Designing a minibinder against an Aspergillus EthD domain protein

The target is an EthD domain-containing protein from Aspergillus, possibly a single domain of it.

Target sequence: MPKDLTFNVHYTDEFSHNFYGDGKKLAGNMREIYHDQNIEFPDDFDSTMTVPPVHFMQVSASDDVDVEKLKAVHVPAGLDVEIHEWHM

Starting binder, 92 residues: SGPLAHFVIEVDGKYIIVEVFEAKFNPNFVLVFVDVNGEVFQFRIKKSLADEMVKELEKGNPKEQVETIIKYLKKAPDKEVFEKLKKKLLSN

Modelled complex:
């Protein structure tokens, strides 16, 4: 059964937000970060209108993807990535 | 693509935002975000439960809306996240 994941992305500061962008630019950066992890990111991401916003991507991952390995992937300076695995 | 529902609640010195989004891969579920003064709590709950919560939120005053959030999200699977939210909603 595929794994239902949410990637929450937070910028550590304003410079990081400008550097990595949002929308499709952020999605592209996420693909680069996780390029070897056999996961497919959407073309864009959702954002909440909370203060600050939560930028998130919903991902369906293969059953053989190791979520703890995903959490251990090196994320470049300026981004914090939080991965939620949703169970039934 | 924006939220299915959005509420802003100001009560007792708290600024609360509730947002509901589709769960892309599980259409019987939704994602619910609750921001209390900048601290965000995230849930995945049945769409039917969220629909009831949203209808009740549309009718309540701010104090009733807080009670509604607690009433429905106490049924969410992630009980630890709910207890933290409840504590934040009922504090100072």
């Amino acid at each position: 059964m595929p794994k239902d994941l949410t990637f929450n992305v937070h910028y550590t500061d304003e410079f990081s937000h400008n550097f990595y962008g949002d929308g499709k630019k952020l999605a592209g950066n996420m693909r680069e970060i996780y390029h070897d992890q056999n996961i497919e990111f959407p073309d864009d991401f959702d954002s909440t209108m909370t203060v600050p916003p939560v930028h998130f991507m919903q991902v369906s991952a293969s059953d053989d993807v190791d979520v703890e390995k995903l959490k251990a992937v090196h994320v470049p300076a300026g981004l914090d990535v939080e991965i939620h695995e949703w169970h039934m | 693509s924006g939220p299915l529902a959005h509420f802003v609640i100001e009560v007792d010195g708290k600024y609360i935002i509730v947002e509901v989004f589709e769960a892309k891969f599980n259409p019987n579920f939704v994602l619910v975000f609750v921001d209390v003064n900048g601290e965000v709590f995230q849930f995945r709950i049945k769409k039917s439960l969220a629909d009831e919560m949203v209808k009740e939120l549309e009718k309540g005053n701010p104090k009733e809306q807080v009670e509604t959030i607690i009433k429905y999200l106490k049924k969410a699977p992630d009980k630890e996240v709910f207890e933290k939210l409840k504590k934040k909603l009922l504090s100072n």

The site spans strand residues of the target, including D4, T6, N8, F56, Q58 and W86, and a loop running from D46 to V51. All structures and binding outcomes here are computational predictions, and none comes from an assay. Each candidate is made from the best design so far and compared with it.

1. Problem: Gain, loss or no change in predicted binding from D35I+V40H+Q42L? Solution: No real change. In binder strand 3, I35 still rests on the target's T50 but drops the hydrogen bond to its V51 backbone. In strand 4, H40 trades the target's T50 for H10 and a hydrogen bond to E82, while L42 exchanges a bond to N8 for packing against T6 and H84. Gains and losses may cancel, and the starting design stays.

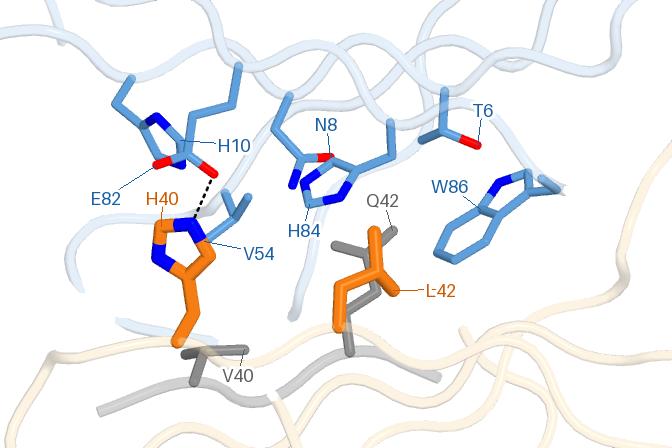
V40H+Q42L near the target's N8, H10, E82 and W86, with old side chains gray, new ones orange and target residues blue. Only one of the repeated predictions is pictured each time, with dashes for its possible hydrogen bonds; the text follows the consensus of the predictions, so the two can differ.

2. Problem: How is predicted binding affected by E19K? Solution: Very negatively. E19, in binder strand 2, lies against the target's T48 and M49 and hydrogen-bonds to the M49 backbone. Lysine cannot accept a hydrogen bond as a carboxylate does, which may explain why the candidate cannot be placed reliably on the target.

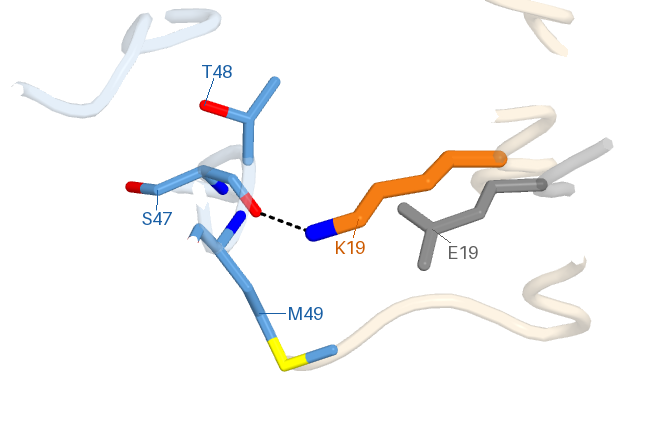
E19K beside the target's S47, T48 and M49.

3. Problem: Would you expect A23T+F25S+F29R to help this binder engage the target? Solution: No, it should hinder engagement severely, and no dependable complex emerges. Binder loop residue A23 and strand 3 residue F29 only graze the target, whereas F25, in the loop, covers the target's Q58, V59 and S60. Shrinking it to serine is a plausible cause, but the three substitutions cannot be separated.

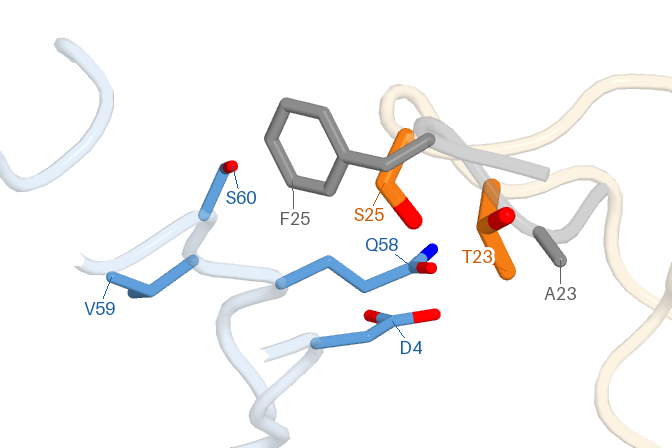
F25S+A23T, laid onto the earlier design's pose, near the target's Q58, V59 and S60.

4. Problem: How does E19L look for binding? Solution: Poor, with a large predicted decline. Leucine keeps contact with the target's T48 but cannot hydrogen-bond to the M49 backbone. The binder's F33, D35 and V40 also lose contacts, suggesting that the acid holds a wider region in place.

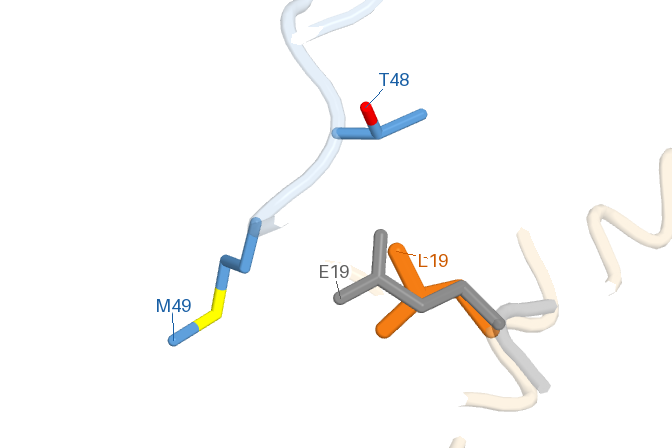
E19L beside the target's T48 and M49.

5. Problem: Is L31F a gain, a loss or no change? Solution: A predicted gain. In binder strand 3, leucine touches the target's F56, Q58 and W86; phenylalanine keeps the last two and reaches T6 instead of F56. The flat ring may fit this strand surface better, though the contacts do not establish why. This candidate becomes the best design so far.

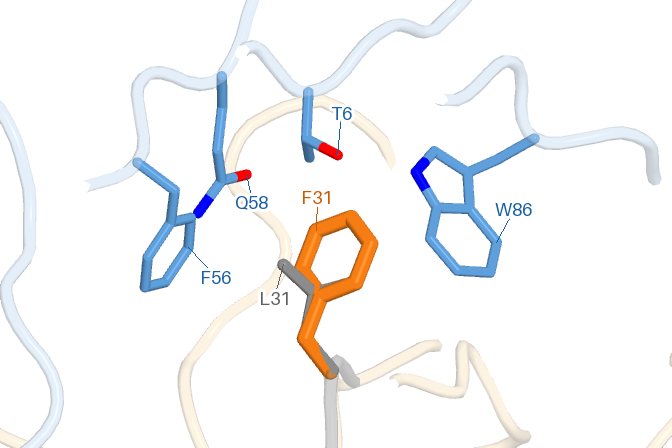
L31F among the target's T6, F56, Q58 and W86.

6. Problem: What effect does E19R have on modelled binding? Solution: A strongly negative one. Arginine bonds to the target's S47 backbone instead of M49, and the binder's F21 and F33 both lose contact with the target's T48. A long hydrogen-bond donor appears unable to stand in for an acceptor here.

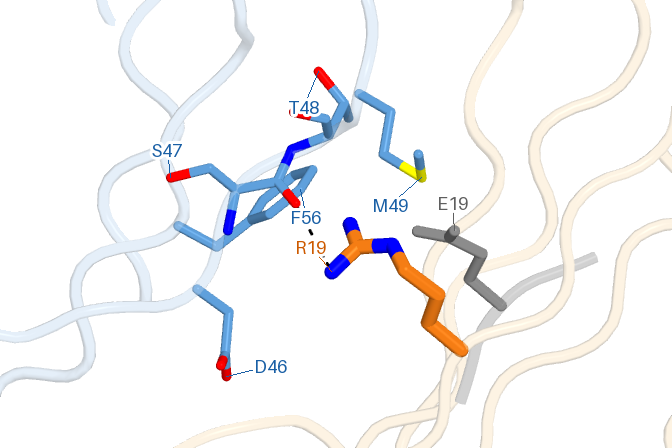
E19R near the target's D46, S47, T48 and M49.

7. Problem: Would you expect E22F+K24P+R44I to improve engagement? Solution: No, it should hinder it. F22, in binder strand 2, keeps the backbone hydrogen bond to the target's Q58. In the binder loop, P24 lacks the amide hydrogen and charge of lysine, and loses both a backbone bond to Q58 and a salt bridge to the target's D44. In strand 4, I44 packs against the target's W86 and M88 but forfeits the salt bridge to D4. These polar losses may share the blame.

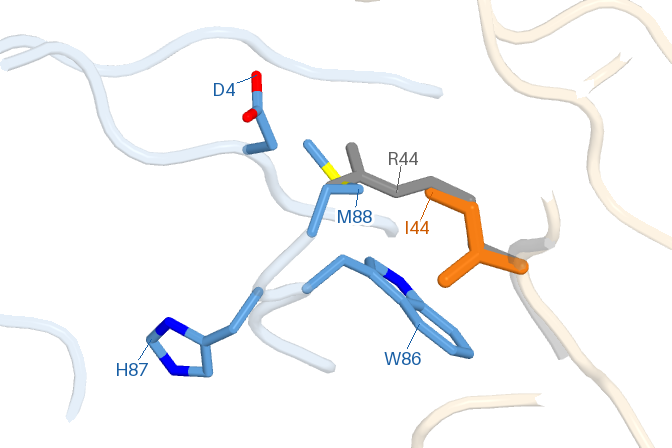
R44I near the target's D4, W86, H87 and M88.

8. Problem: How does F21H look for binding? Solution: Unremarkable, with predicted binding about the same. In binder strand 2, histidine retains phenylalanine's packing against the target's T48 and F56 but not D46 and S47. A smaller, more polar ring seems adequate, though F21 stays for now.

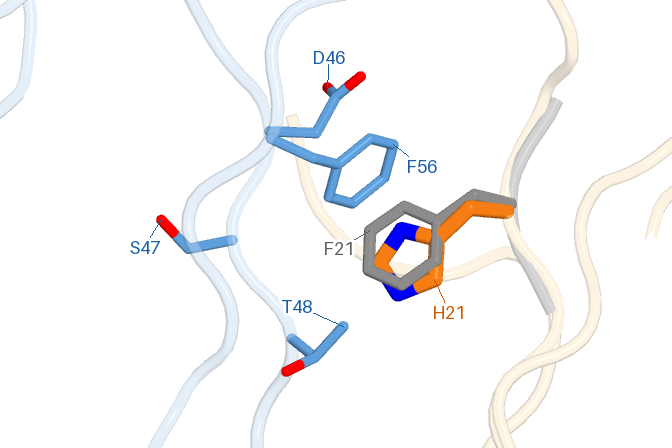
F21H among the target's D46, S47, T48 and F56.

9. Problem: Gain, loss or no change from E19V? Solution: A large predicted loss. Valine only brushes the target's M49, giving up the hydrogen bond and the T48 contact, and the binder's F33 loses the target's V54. Although valine generally suits strands, it offers nothing to a polar backbone group.

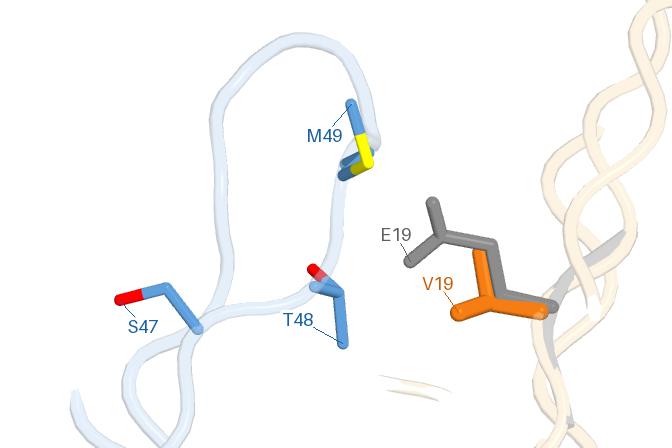
E19V beside the target's S47, T48 and M49.

10. Problem: How is predicted binding affected by F25L? Solution: It isn't, really. From the binder loop, leucine covers the target's Q58, V59 and S60 just as phenylalanine does, so aromaticity seems unnecessary. The binder's K24 gains a salt bridge to the target's D46 without evident benefit, and F25 stays.

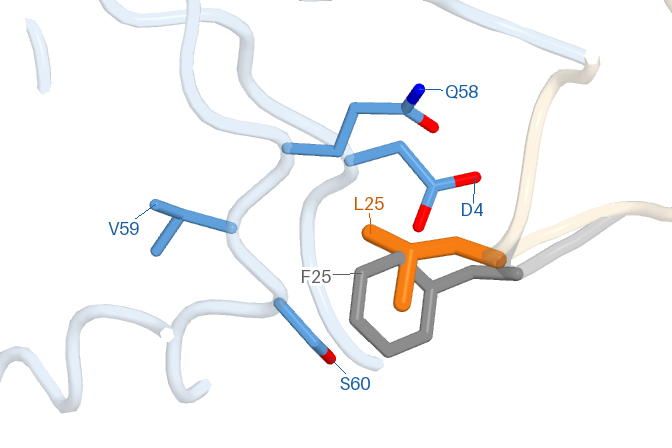
F25L against the target's Q58, V59 and S60.

11. Problem: Would you expect R44K to help the binder engage? Solution: No, predicted engagement is essentially unaffected. Lysine preserves the salt bridge to the target's D4 and the packing against W86, although the binder's N26 loses its hydrogen bond to D4. Either long, positive side chain appears to serve, and R44 is kept.

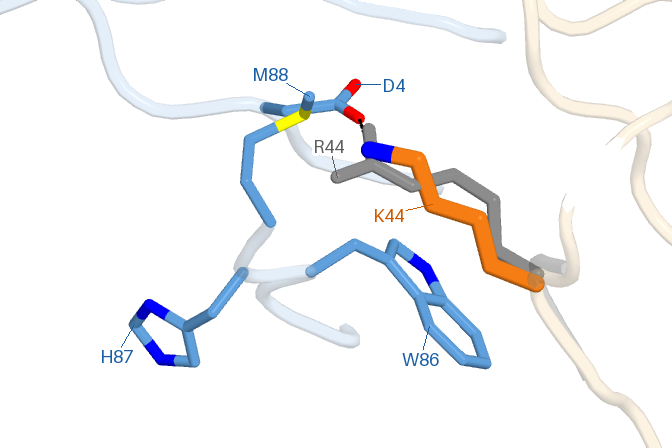
R44K near the target's D4 and W86.

12. Problem: How does E19A+F21L+A23L look for binding? Solution: Poor; predicted binding deteriorates sharply. A19 loses the hydrogen bond to the target's M49 backbone, L21 keeps only T48 and F56, and L23 remains at the fringe of Q58. New contacts from the binder's S1, P3 and H6 do not compensate. Earlier candidates point to the missing acid, though this one does not isolate it.

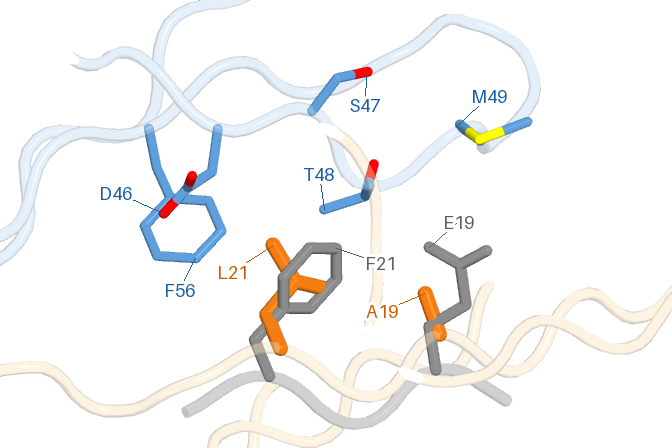
F21L+E19A near the target's S47, T48, M49 and F56.

13. Problem: Gain, loss or no change from H6Y+E19D+F21H? Solution: A predicted gain. In binder strand 1, Y6 packs against the target's M49, which histidine only grazed. D19 keeps the M49 backbone bond with a shorter acid, and H21 adds a bond to the target's S47 backbone. The binder's P3 and I17 now also meet M49, and S1 pairs backbones with S47. A closer fit around this target loop may be responsible, but no single substitution earns the credit: F21H alone changed little. All three enter the best design so far.

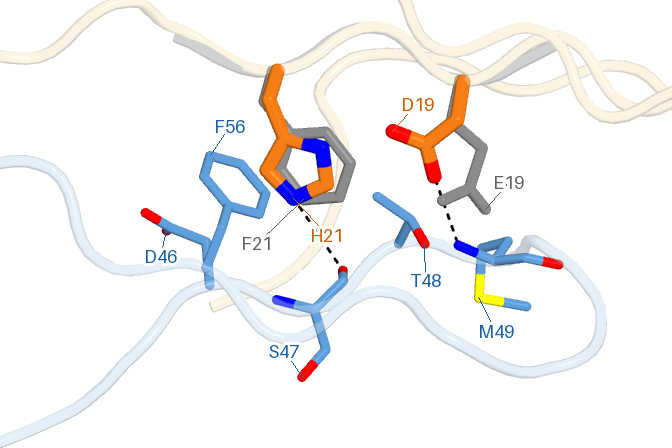
F21H+E19D near the target's D46, S47, T48, M49 and F56.

14. Problem: How is modelled binding affected by F31N? Solution: Hardly at all. Asparagine gives up the ring's packing against the target's T6, Q58 and W86 but hydrogen-bonds to Q58, while the binder's S1 loses its bond to S47. The polar contact may offset the lost packing, so a ring is not essential in this design. F31 remains.

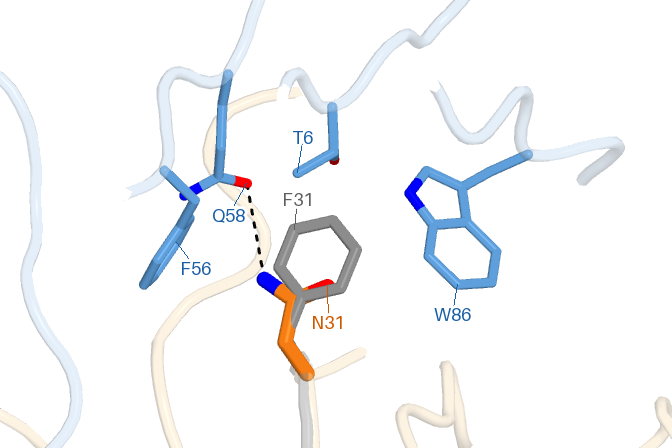
F31N among the target's T6, F56, Q58 and W86.

15. Problem: Would you expect I17A to help engagement? Solution: No, it should weaken it. In binder strand 2, isoleucine lies against the target's M49 and T50, whereas alanine scarcely reaches T50. The binder's D35 loses its bond to the target's V51 backbone and V40 loses T50, despite a new bond from Y6 to the M49 backbone. Hydrophobic bulk here probably supports the neighbouring contacts.

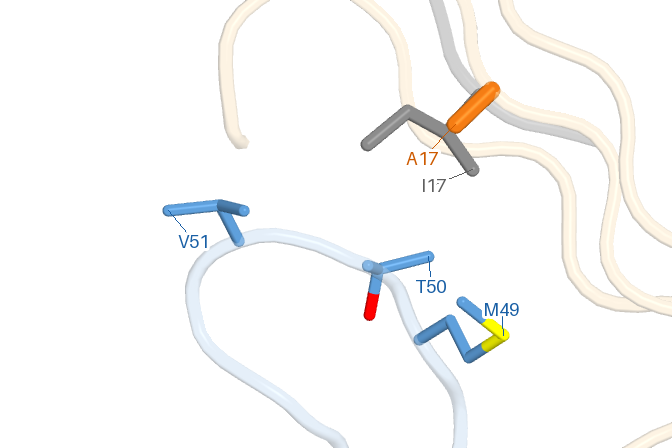
I17A beside the target's M49, T50 and V51.

16. Problem: How does N26R look for binding? Solution: Unremarkable, with little predicted change. In the binder loop, asparagine is only just within reach of the target's D4, while arginine packs against it and forms a salt bridge. The binder's R44 already pairs with D4, so another positive charge may add little, and N26 stays.

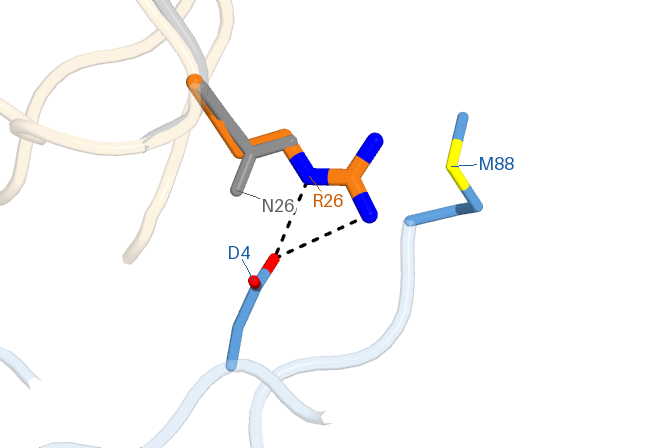
N26R near the target's D4 and M88.

The best design overall is candidate 13, which carries H6Y+E19D+F21H+L31F. It has a confidently modelled interface and is predicted to bind far better than the start.

Final sequence: SGPLAYFVIEVDGKYIIVDVHEAKFNPNFVFVFVDVNGEVFQFRIKKSLADEMVKELEKGNPKEQVETIIKYLKKAPDKEVFEKLKKKLLSN

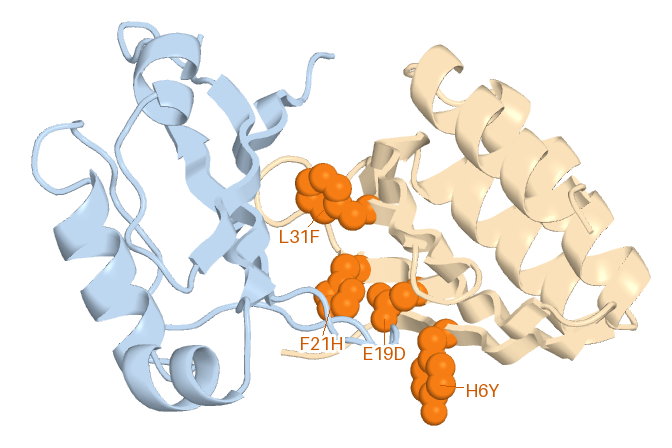
The whole final complex, with the target pale blue, the binder pale orange and side chains that differ from the start as orange spheres.

The predictions favor, above all, a close fit to the target's loop from D46 to V51. Binder position 19 should be an acid, glutamate or aspartate, that hydrogen-bonds to the M49 backbone. Around it they favor a bulky hydrophobic residue at 17 against M49 and T50, and a ring at 21 against T48 and F56. Y6, D19 and H21 are favored as a set.

On the target's strands, the predictions favor phenylalanine over leucine at binder position 31, with asparagine a comparable alternative in the final design. Position 25 takes phenylalanine or leucine over the target's Q58 to S60, and position 44 takes arginine or lysine between its D4 and W86. The binder's backbone bonds from 22 and 24 to the target's Q58 look worth preserving.

Avoid positive or hydrophobic residues at binder position 19 and alanine at 17. Serine at 25, proline at 24 and isoleucine at 44 are also suspect, though each appears only alongside other substitutions. An extra salt bridge, as from position 26, does not by itself promise stronger predicted binding.